User: The target is a STAS domain-containing protein from Pseudomonadota: MEQARFEALGDGAFRVTGTLDFTTVPQVWKASQPLLRQAGSEPSVDLQGVTRVDSAGLALVLEWLALARQQRQGLRILRIPEKLLALARISETEAFLIASGPDAAAHSAASSSASG

The starting minibinder is: MSEKKEIFKKYVKKLEKLYELYTDYLELMEKFGFNSELVRKHFEKLFKKSAPEVEKVKKALEE

Predicted structure:
């Protein structure tokens, strides 16, 4: 039985623990969507606690980034598992992760996080 | 010849993973409300870019 948790840590910070695969991603998406919508201008999701991830997990992260783009949010994906990066490279979606994630966040968020 | 086989095997493995990513995303759209056109169009672009090679491989495998 695969399990995953999406948790709000406060101040727009979130984390995921457990497995992100087809059996868990639907409930994580359902739980996370409203929280990310209301999370302000620069939410973050920390993936350090993710122990296993597959193509469904990549789809979830991409869907989060698409939602954030529609919401004009600067979503950051933190501590991305190596397997997730590998899947992103195969699907040519690594630029989506980087443009909204740690590298883009380091440039923009360091300057703009205080303002909004 | 073995170098060409290794290149071909690597290409087929990449296509299999891309197919898995795309079919998983389509199922998530259908059953669970994923609806990002950005992500869907990206995968469609990747398959359109790969289509000539896929058709050649499919024909070879059908025989």
């Amino acid at each position: 039985m695969e399990q995953a948790r999406f948790e709000a840590l406060g101040d727009g910070a979130f984390r995921v623990t457990g497995t992100l695969d087809f059996t868990t991603v639907p409930q994580v998406w359902k739980a996370s969507q409203p929280l990310l919508r209301q999370a302000g201008s620069e939410p973050s999701v920390d993936l350090q606690g993710v122990t296993r991830v597959d193509s469904a997990g990549l789809a979830l992260v991409l869907e989060w980034l698409a939602l954030a783009r529609q919401q004009r949010q600067g979503l950051r994906i933190l501590r991305i598992p190596e397997k997730l990066l590998a899947l992103a490279r195969i699907s040519e979606t690594e630029a989506f992760l980087i443009a909204s994630g740690p590298d883009a966040a380091a440039h923009s968020a360091a300057s703009s996080s205080a303002s909004g | 010849m073995s170098e060409k086989k290794e290149i071909f095997k690597k290409y087929v493995k990449k296509l299999e993973k891309l197919y898995e990513l795309y079919t998983d995303y389509l199922e998530l759209m259908e059953k669970f409300g994923f609806n990002s056109e950005l992500v869907r169009k990206h995968f469609e672009k990747l398959f359109k870019k790969s289509a000539p090679e896929v058709e050649k491989v499919k024909k070879a495998l059908e025989e």

Where do they meet?

Model: Two binder helices and their connecting loop cover a largely helical site. The target offers a hydrophobic patch around Phe22, Val25, Pro26 and Trp29, a stretch from Ser55 to Glu63, and an edge from Ile90 to Thr93. All structures and outcomes here are computer predictions, not measurements. Swaps are always in the binder, and each candidate is compared with the template, the best design so far.

User: How does Lys14Phe + Phe34Lys fare?

Model: It ranks lower, with no reliable pose. Lys14 touches target Ile90, while Phe34 nestles among target Val25, Trp29, Ala59, Leu60 and Glu63. A charge probably suits that mostly greasy pocket poorly.

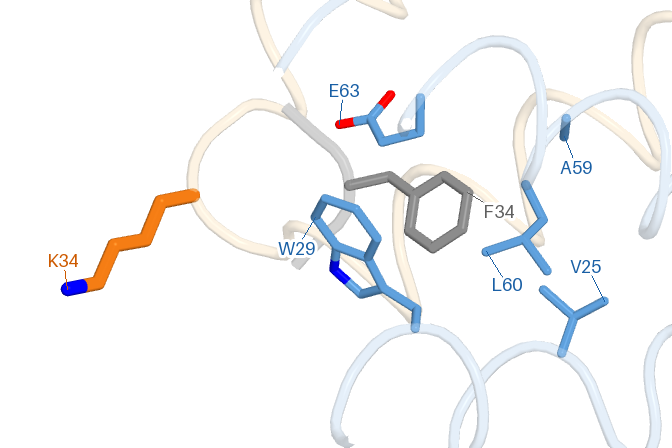
Phe34Lys overlaid on the earlier pose near target Val25, Trp29 and Leu60, with the old side chain gray, the new orange and the target blue. Dashes in these pictures mark polar contacts in a single prediction; the discussion ignores those that don't recur across predictions.

User: And Lys17Glu + Phe32His?

Model: This comes out behind, without a dependable placement. It reverses a charge beside target Ile90 and puts a more polar ring by target Pro26; either could be responsible.

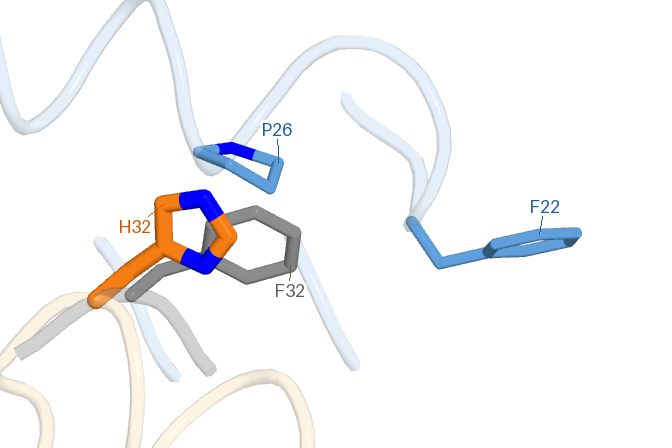
Phe32His with target Phe22 and Pro26.

User: What about Leu21Met + Leu28Ala + Phe32Val?

Model: It ranks lower, and its pose is uncertain. Leu21 rests on target Ser55 and Leu58, Leu28 on target Phe22 and Val25, and Phe32 on target Pro26. Reshaping them together may loosen the first helix's hydrophobic fit.

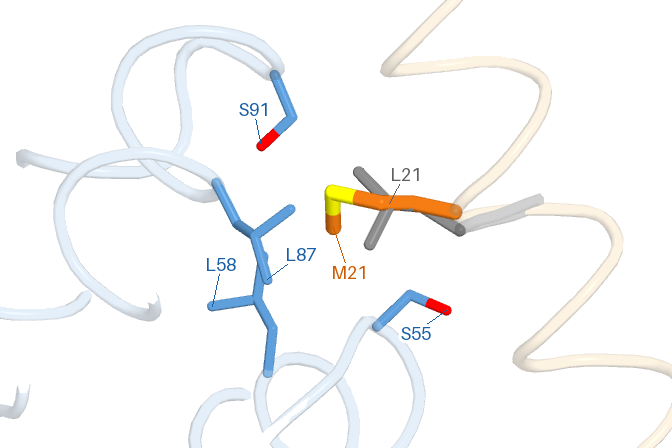
Leu21Met with target Ser55 and Leu58.

User: Leu21Ile + Val39Asp?

Model: The pair falls behind, with no settled pose. Val39 lies against target Leu62, where burying a carboxylate would be costly, though isoleucine's branching at 21 may also matter.

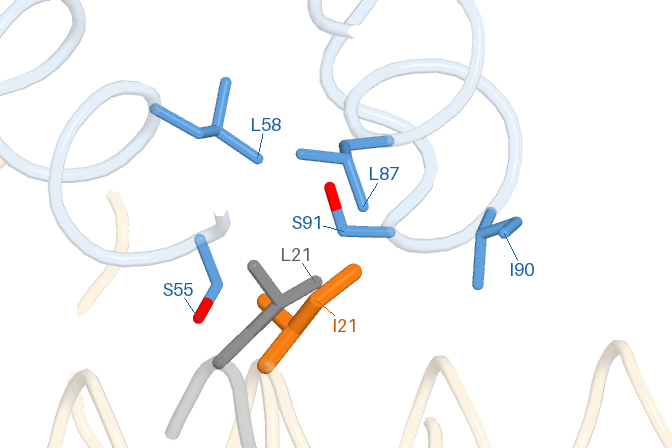
Leu21Ile with target Ser55, Leu58 and Leu87.

User: What does Leu46Val do?

Model: It ranks higher and becomes the template. Valine touches target Ser91 and Glu92 just as leucine does, so the contacts don't explain the gain; a shorter side chain may simply fit more easily.

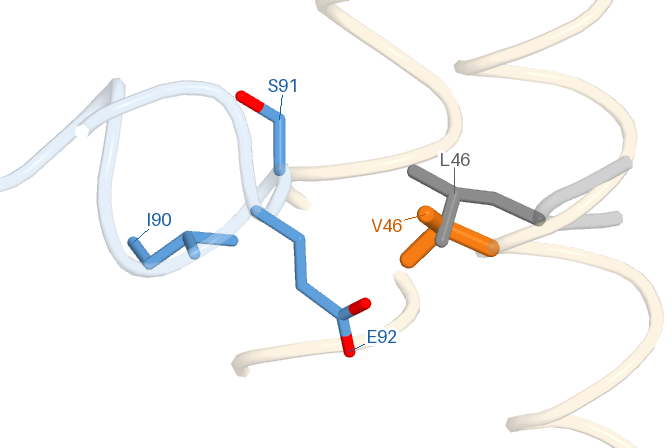
Leu46Val with target Ser91 and Glu92.

User: Lys17Tyr + Glu20Asp + Glu27Gly?

Model: That comes out far behind and has no trustworthy pose. In the template, Lys17 meets target Leu87 and Ile90, Glu20 grazes target Ser55, and Glu27 leans on target Phe22. Tyrosine might crowd its neighbours, but no swap is isolated.

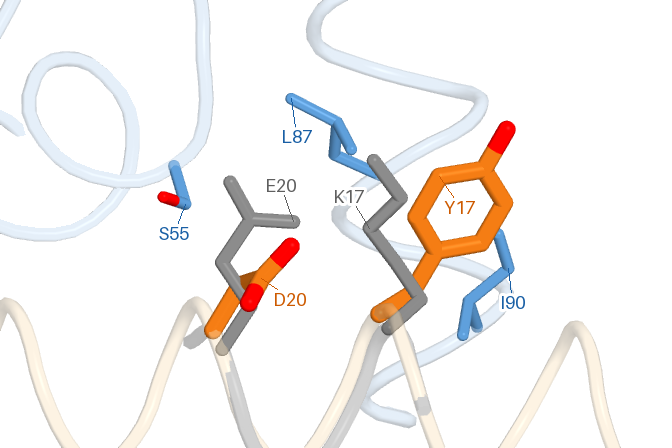
Lys17Tyr and Glu20Asp with target Ser55, Leu87 and Ile90.

User: How about Glu27Phe + Leu28Val + Lys49Arg?

Model: It ranks lower. Phe27 still meets target Phe22, Arg49 keeps the salt bridge to target Glu92, and Val28 trades target Val25 for Ala56 and Ala59. Binder Tyr25 loses its hydrogen bond to target Glu63, which may outweigh new packing by binder Leu21.

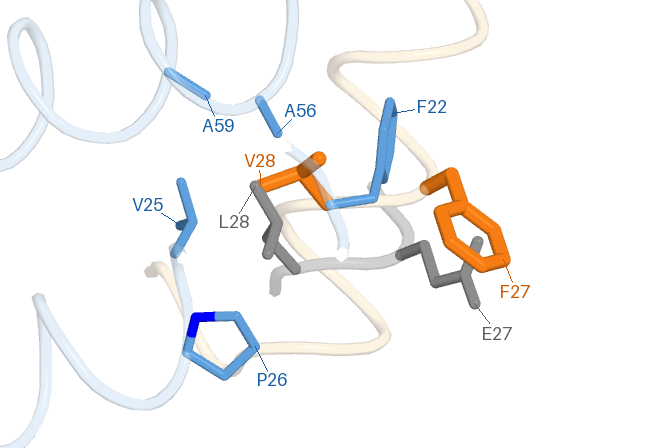
Leu28Val and Glu27Phe with target Phe22, Val25 and Ala56.

User: Leu21Ala + Tyr25Gln?

Model: This ranks far lower, with no clear pose. Alanine gives up much of leucine's reach toward target Leu58. Glutamine can hydrogen-bond, but lacks the ring that lets Tyr25 cover target Ala59 while bonding to target Glu63.

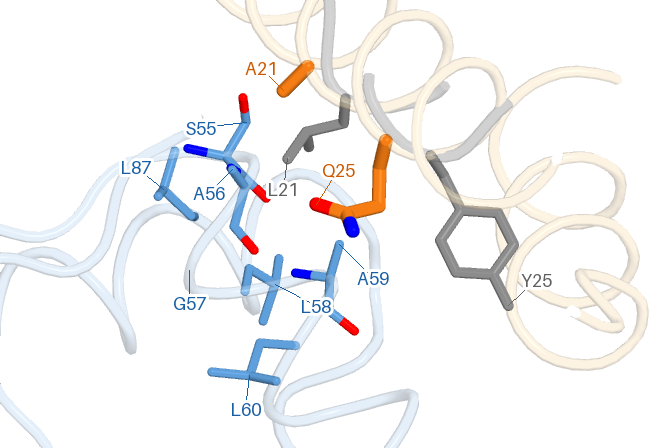
Tyr25Gln and Leu21Ala overlaid on the earlier pose near target Ser55, Leu58 and Ala59.

User: And Glu20Met + Leu21Ile + Asp24Glu?

Model: The prediction puts it behind and cannot place it firmly. All three positions border target Ser55, to which Asp24 hydrogen-bonds. Extra length at 24 or altered branching at 21 could disturb the fit.

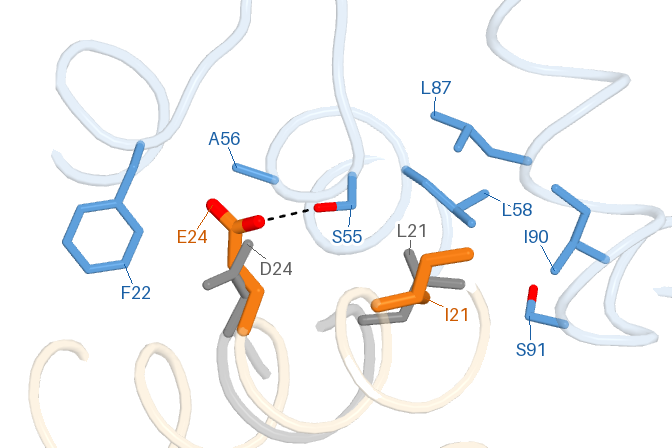
Leu21Ile and Asp24Glu with target Phe22, Ser55 and Leu58.

User: Glu27Met + Phe32Lys + Glu63Gln?

Model: It comes out far behind, its placement unresolved. The binder's own Glu63 has no stable target contact, so suspicion falls on the others, which border target Phe22. Lysine also brings a charge beside nonpolar target Pro26.

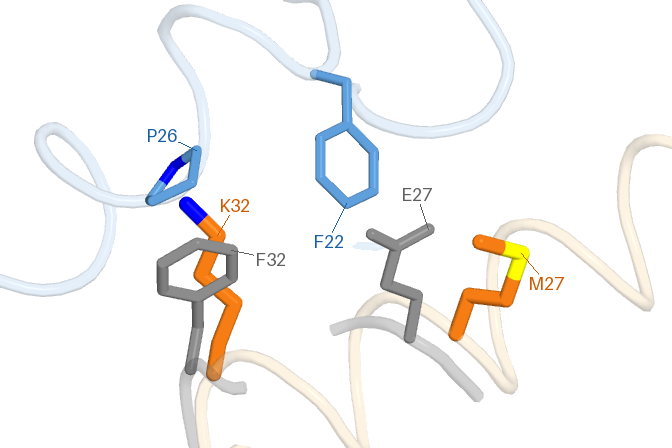
Phe32Lys and Glu27Met overlaid on the earlier pose near target Phe22 and Pro26.

User: What happens with Asp24Ala + Phe32Gly?

Model: It comes out ahead, and both swaps enter the template. Ala24 gives up the hydrogen bond to target Ser55 but still touches target Phe22, while Gly32 only brushes the target. Binder Leu28 gains target Pro26 and Ala56, and the binder's Gly33 backbone now bonds to target Trp29. Smaller residues may let the helix end settle closer.

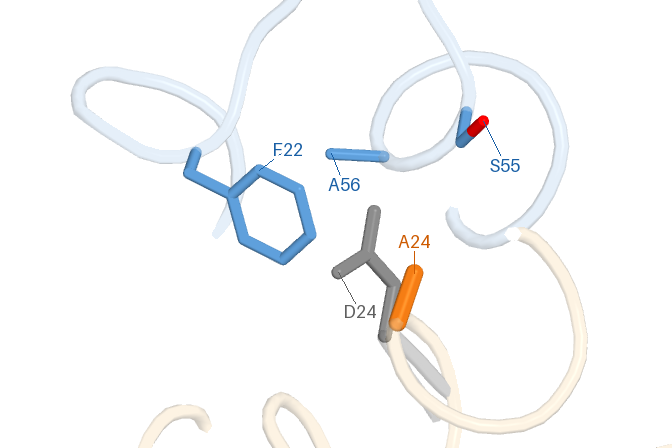
Asp24Ala with target Phe22, Ser55 and Ala56.

User: Glu20Leu + Ala24Lys + Asn35Ser?

Model: This ranks far lower, although contacts change little. Leu20 stays off the target, Ser35 keeps the backbone bond to target Glu63, and Lys24 still touches target Phe22. A long, charged residue at 24 is a plausible but unproven cause.

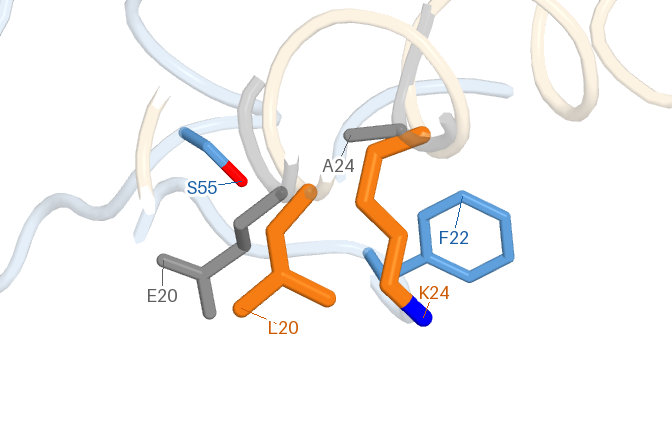
Ala24Lys and Glu20Leu with target Phe22 and Ser55.

User: Gly33Val + Phe43Tyr + Val46Ile?

Model: It lands far behind, lacking a credible pose. Valine may strain the turn where Gly33 bonds to target Trp29. The others add a hydroxyl near target Leu62 and bulk near target Ser91.

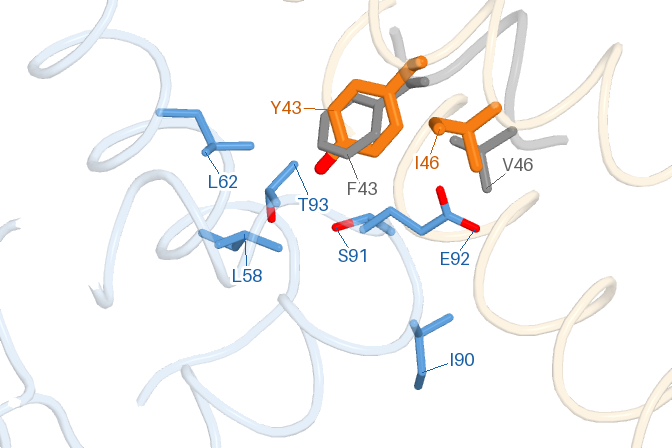
Phe43Tyr and Val46Ile with target Leu62, Ser91 and Glu92.

User: Ser2Thr + Tyr19Lys + Pro52Lys?

Model: The trio ranks higher and is carried forward. None holds a target contact before or after, and binder Lys17 loses target Leu87, so the interface offers no explanation. Removing a proline may steady the second helix.

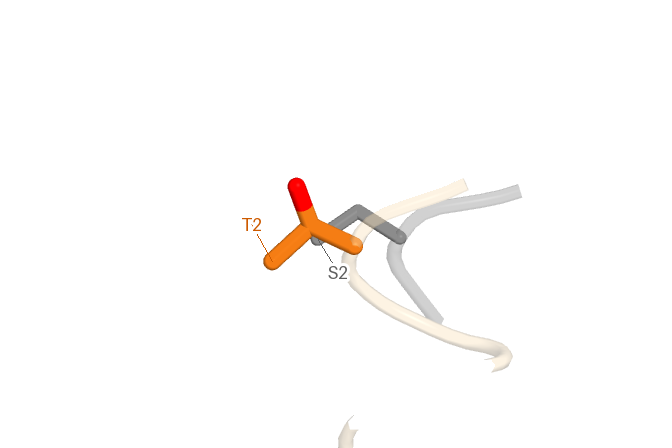
Ser2Thr, with no target residue near enough to draw.

User: Leu21Arg + Asn35Asp + His42Phe?

Model: That ranks far lower, with no convincing pose. Arginine brings charge toward target Leu58, and aspartate puts an acid near target Glu63. Phenylalanine cannot make His42's hydrogen bond to the target's Ser91 backbone.

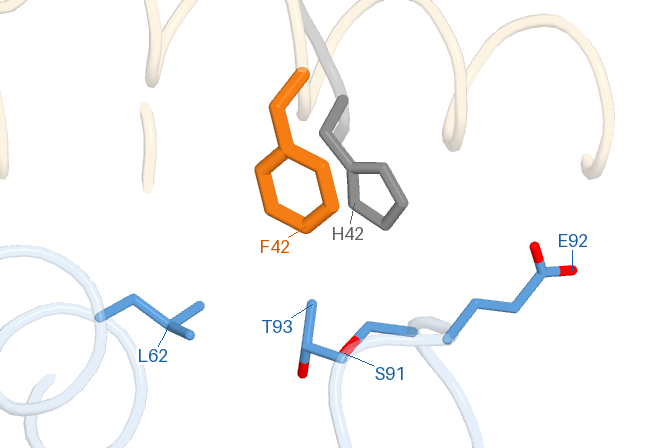
His42Phe overlaid on the earlier pose near target Ser91, Glu92 and Thr93.

User: Lys14Phe + Gly33Arg?

Model: It comes out far behind and cannot be placed reliably. Lys14 only skims target Ile90, so losing glycine's flexibility beside target Trp29 seems likelier to matter, though Lys14Phe also appears in an earlier losing pair.

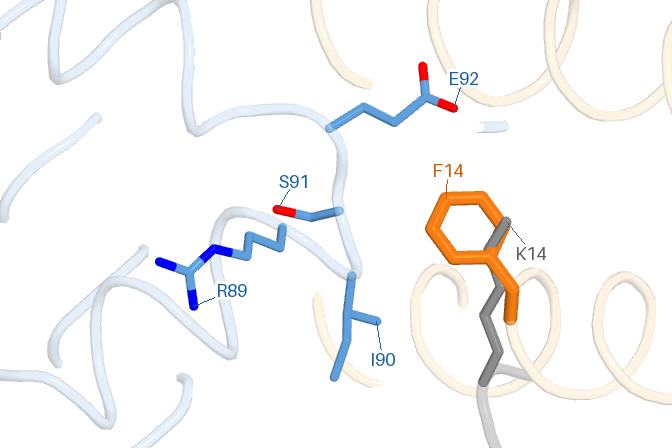
Lys14Phe with target Arg89 and Ile90.

User: What about Glu27Phe + Leu28Phe?

Model: This ranks far lower. Phe27 hardly reaches target Phe22, while Phe28 adds target Phe22 and Ala59 to leucine's contacts. However, binder Gly33 loses its bond to target Trp29, and binder Phe34 loses target Val25. The added bulk may wedge the loop away.

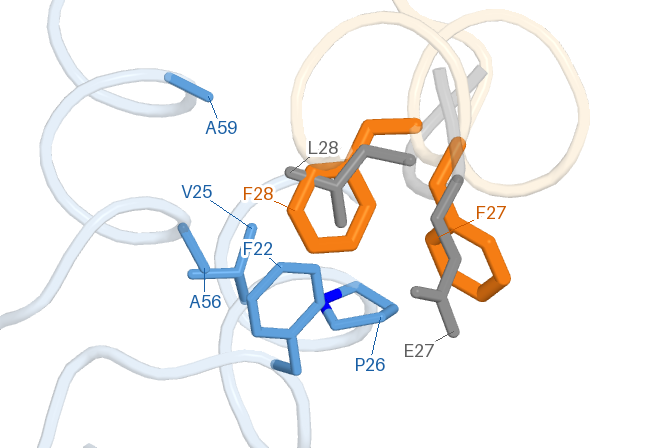
Leu28Phe and Glu27Phe with target Phe22, Val25 and Pro26.

User: Glu27Gly + Phe43Leu + Lys59Arg?

Model: It comes out ahead and takes over as template. Gly27 eases off target Phe22, Leu43 only grazes target Leu62 and Ser91, and position 59 stays clear of the target. Lighter contact doesn't itself explain a gain, though it may relieve crowding. Evidently Glu27Gly, part of an earlier loss, is tolerable here.

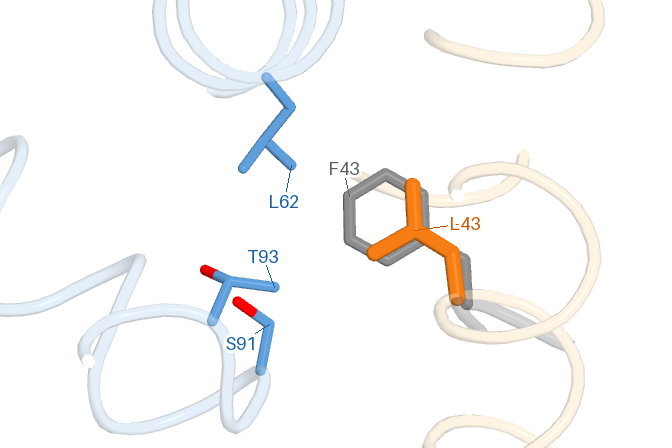
Phe43Leu with target Leu62, Ser91 and Thr93.

User: Lys14Asp + Asn35Ser?

Model: It ranks about level, so the template stays. Asp14 sits more firmly on target Ile90, and Ser35 preserves the bond to target Glu63, as expected for a backbone interaction.

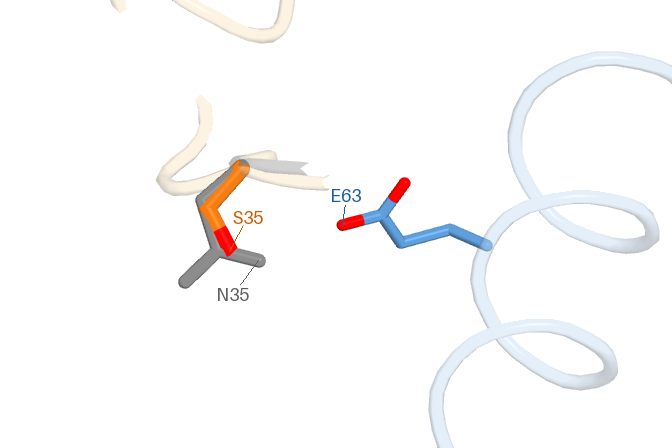
Asn35Ser with target Glu63.

User: Which design is best overall?

Model: The one carrying Ser2Thr + Tyr19Lys + Asp24Ala + Glu27Gly + Phe32Gly + Phe43Leu + Leu46Val + Pro52Lys + Lys59Arg. It ranks far higher than the start, with a confidently predicted interface: MTEKKEIFKKYVKKLEKLKELYTAYLGLMEKGGFNSELVRKHLEKVFKKSAKEVEKVKRALEE

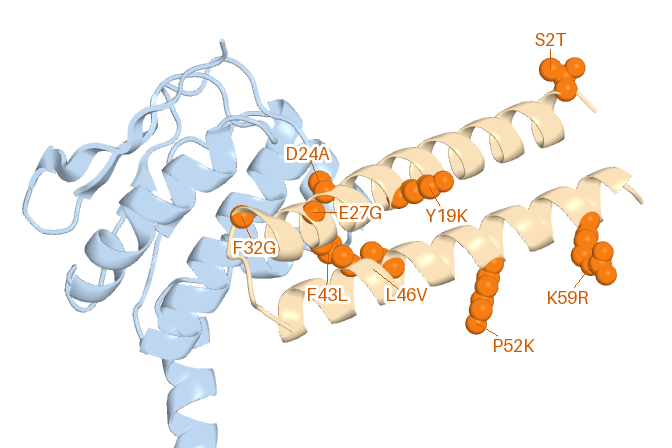
The final complex, with the target pale blue, the binder pale orange and side chains that differ from the start as orange spheres.

User: So what does this target want from a binder?

Model: The predictions favor a hydrophobic core: binder Leu18 on target Ile90 and Ser91, Leu21 on target Leu58, Leu28 on target Phe22 through Pro26, Phe34 beside target Trp29, and Val39 on target Leu62. Polar anchors surround it. Binder Tyr25 and the loop backbone at 35 and 36 bond to target Glu63, Gly33 to target Trp29, and His42 to the target's Ser91 and Glu92 backbone, while Lys49 pairs with target Glu92.

They also favor small residues at binder positions 24, 27 and 32, leucine at 43 and valine at 46. They disfavor charges at 21, 34 and 39, extra bulk at 24 or 28, and replacing Leu21 or Gly33. Only Leu46Val is tested alone, so the other preferences are inferences from combined swaps and modelled contacts.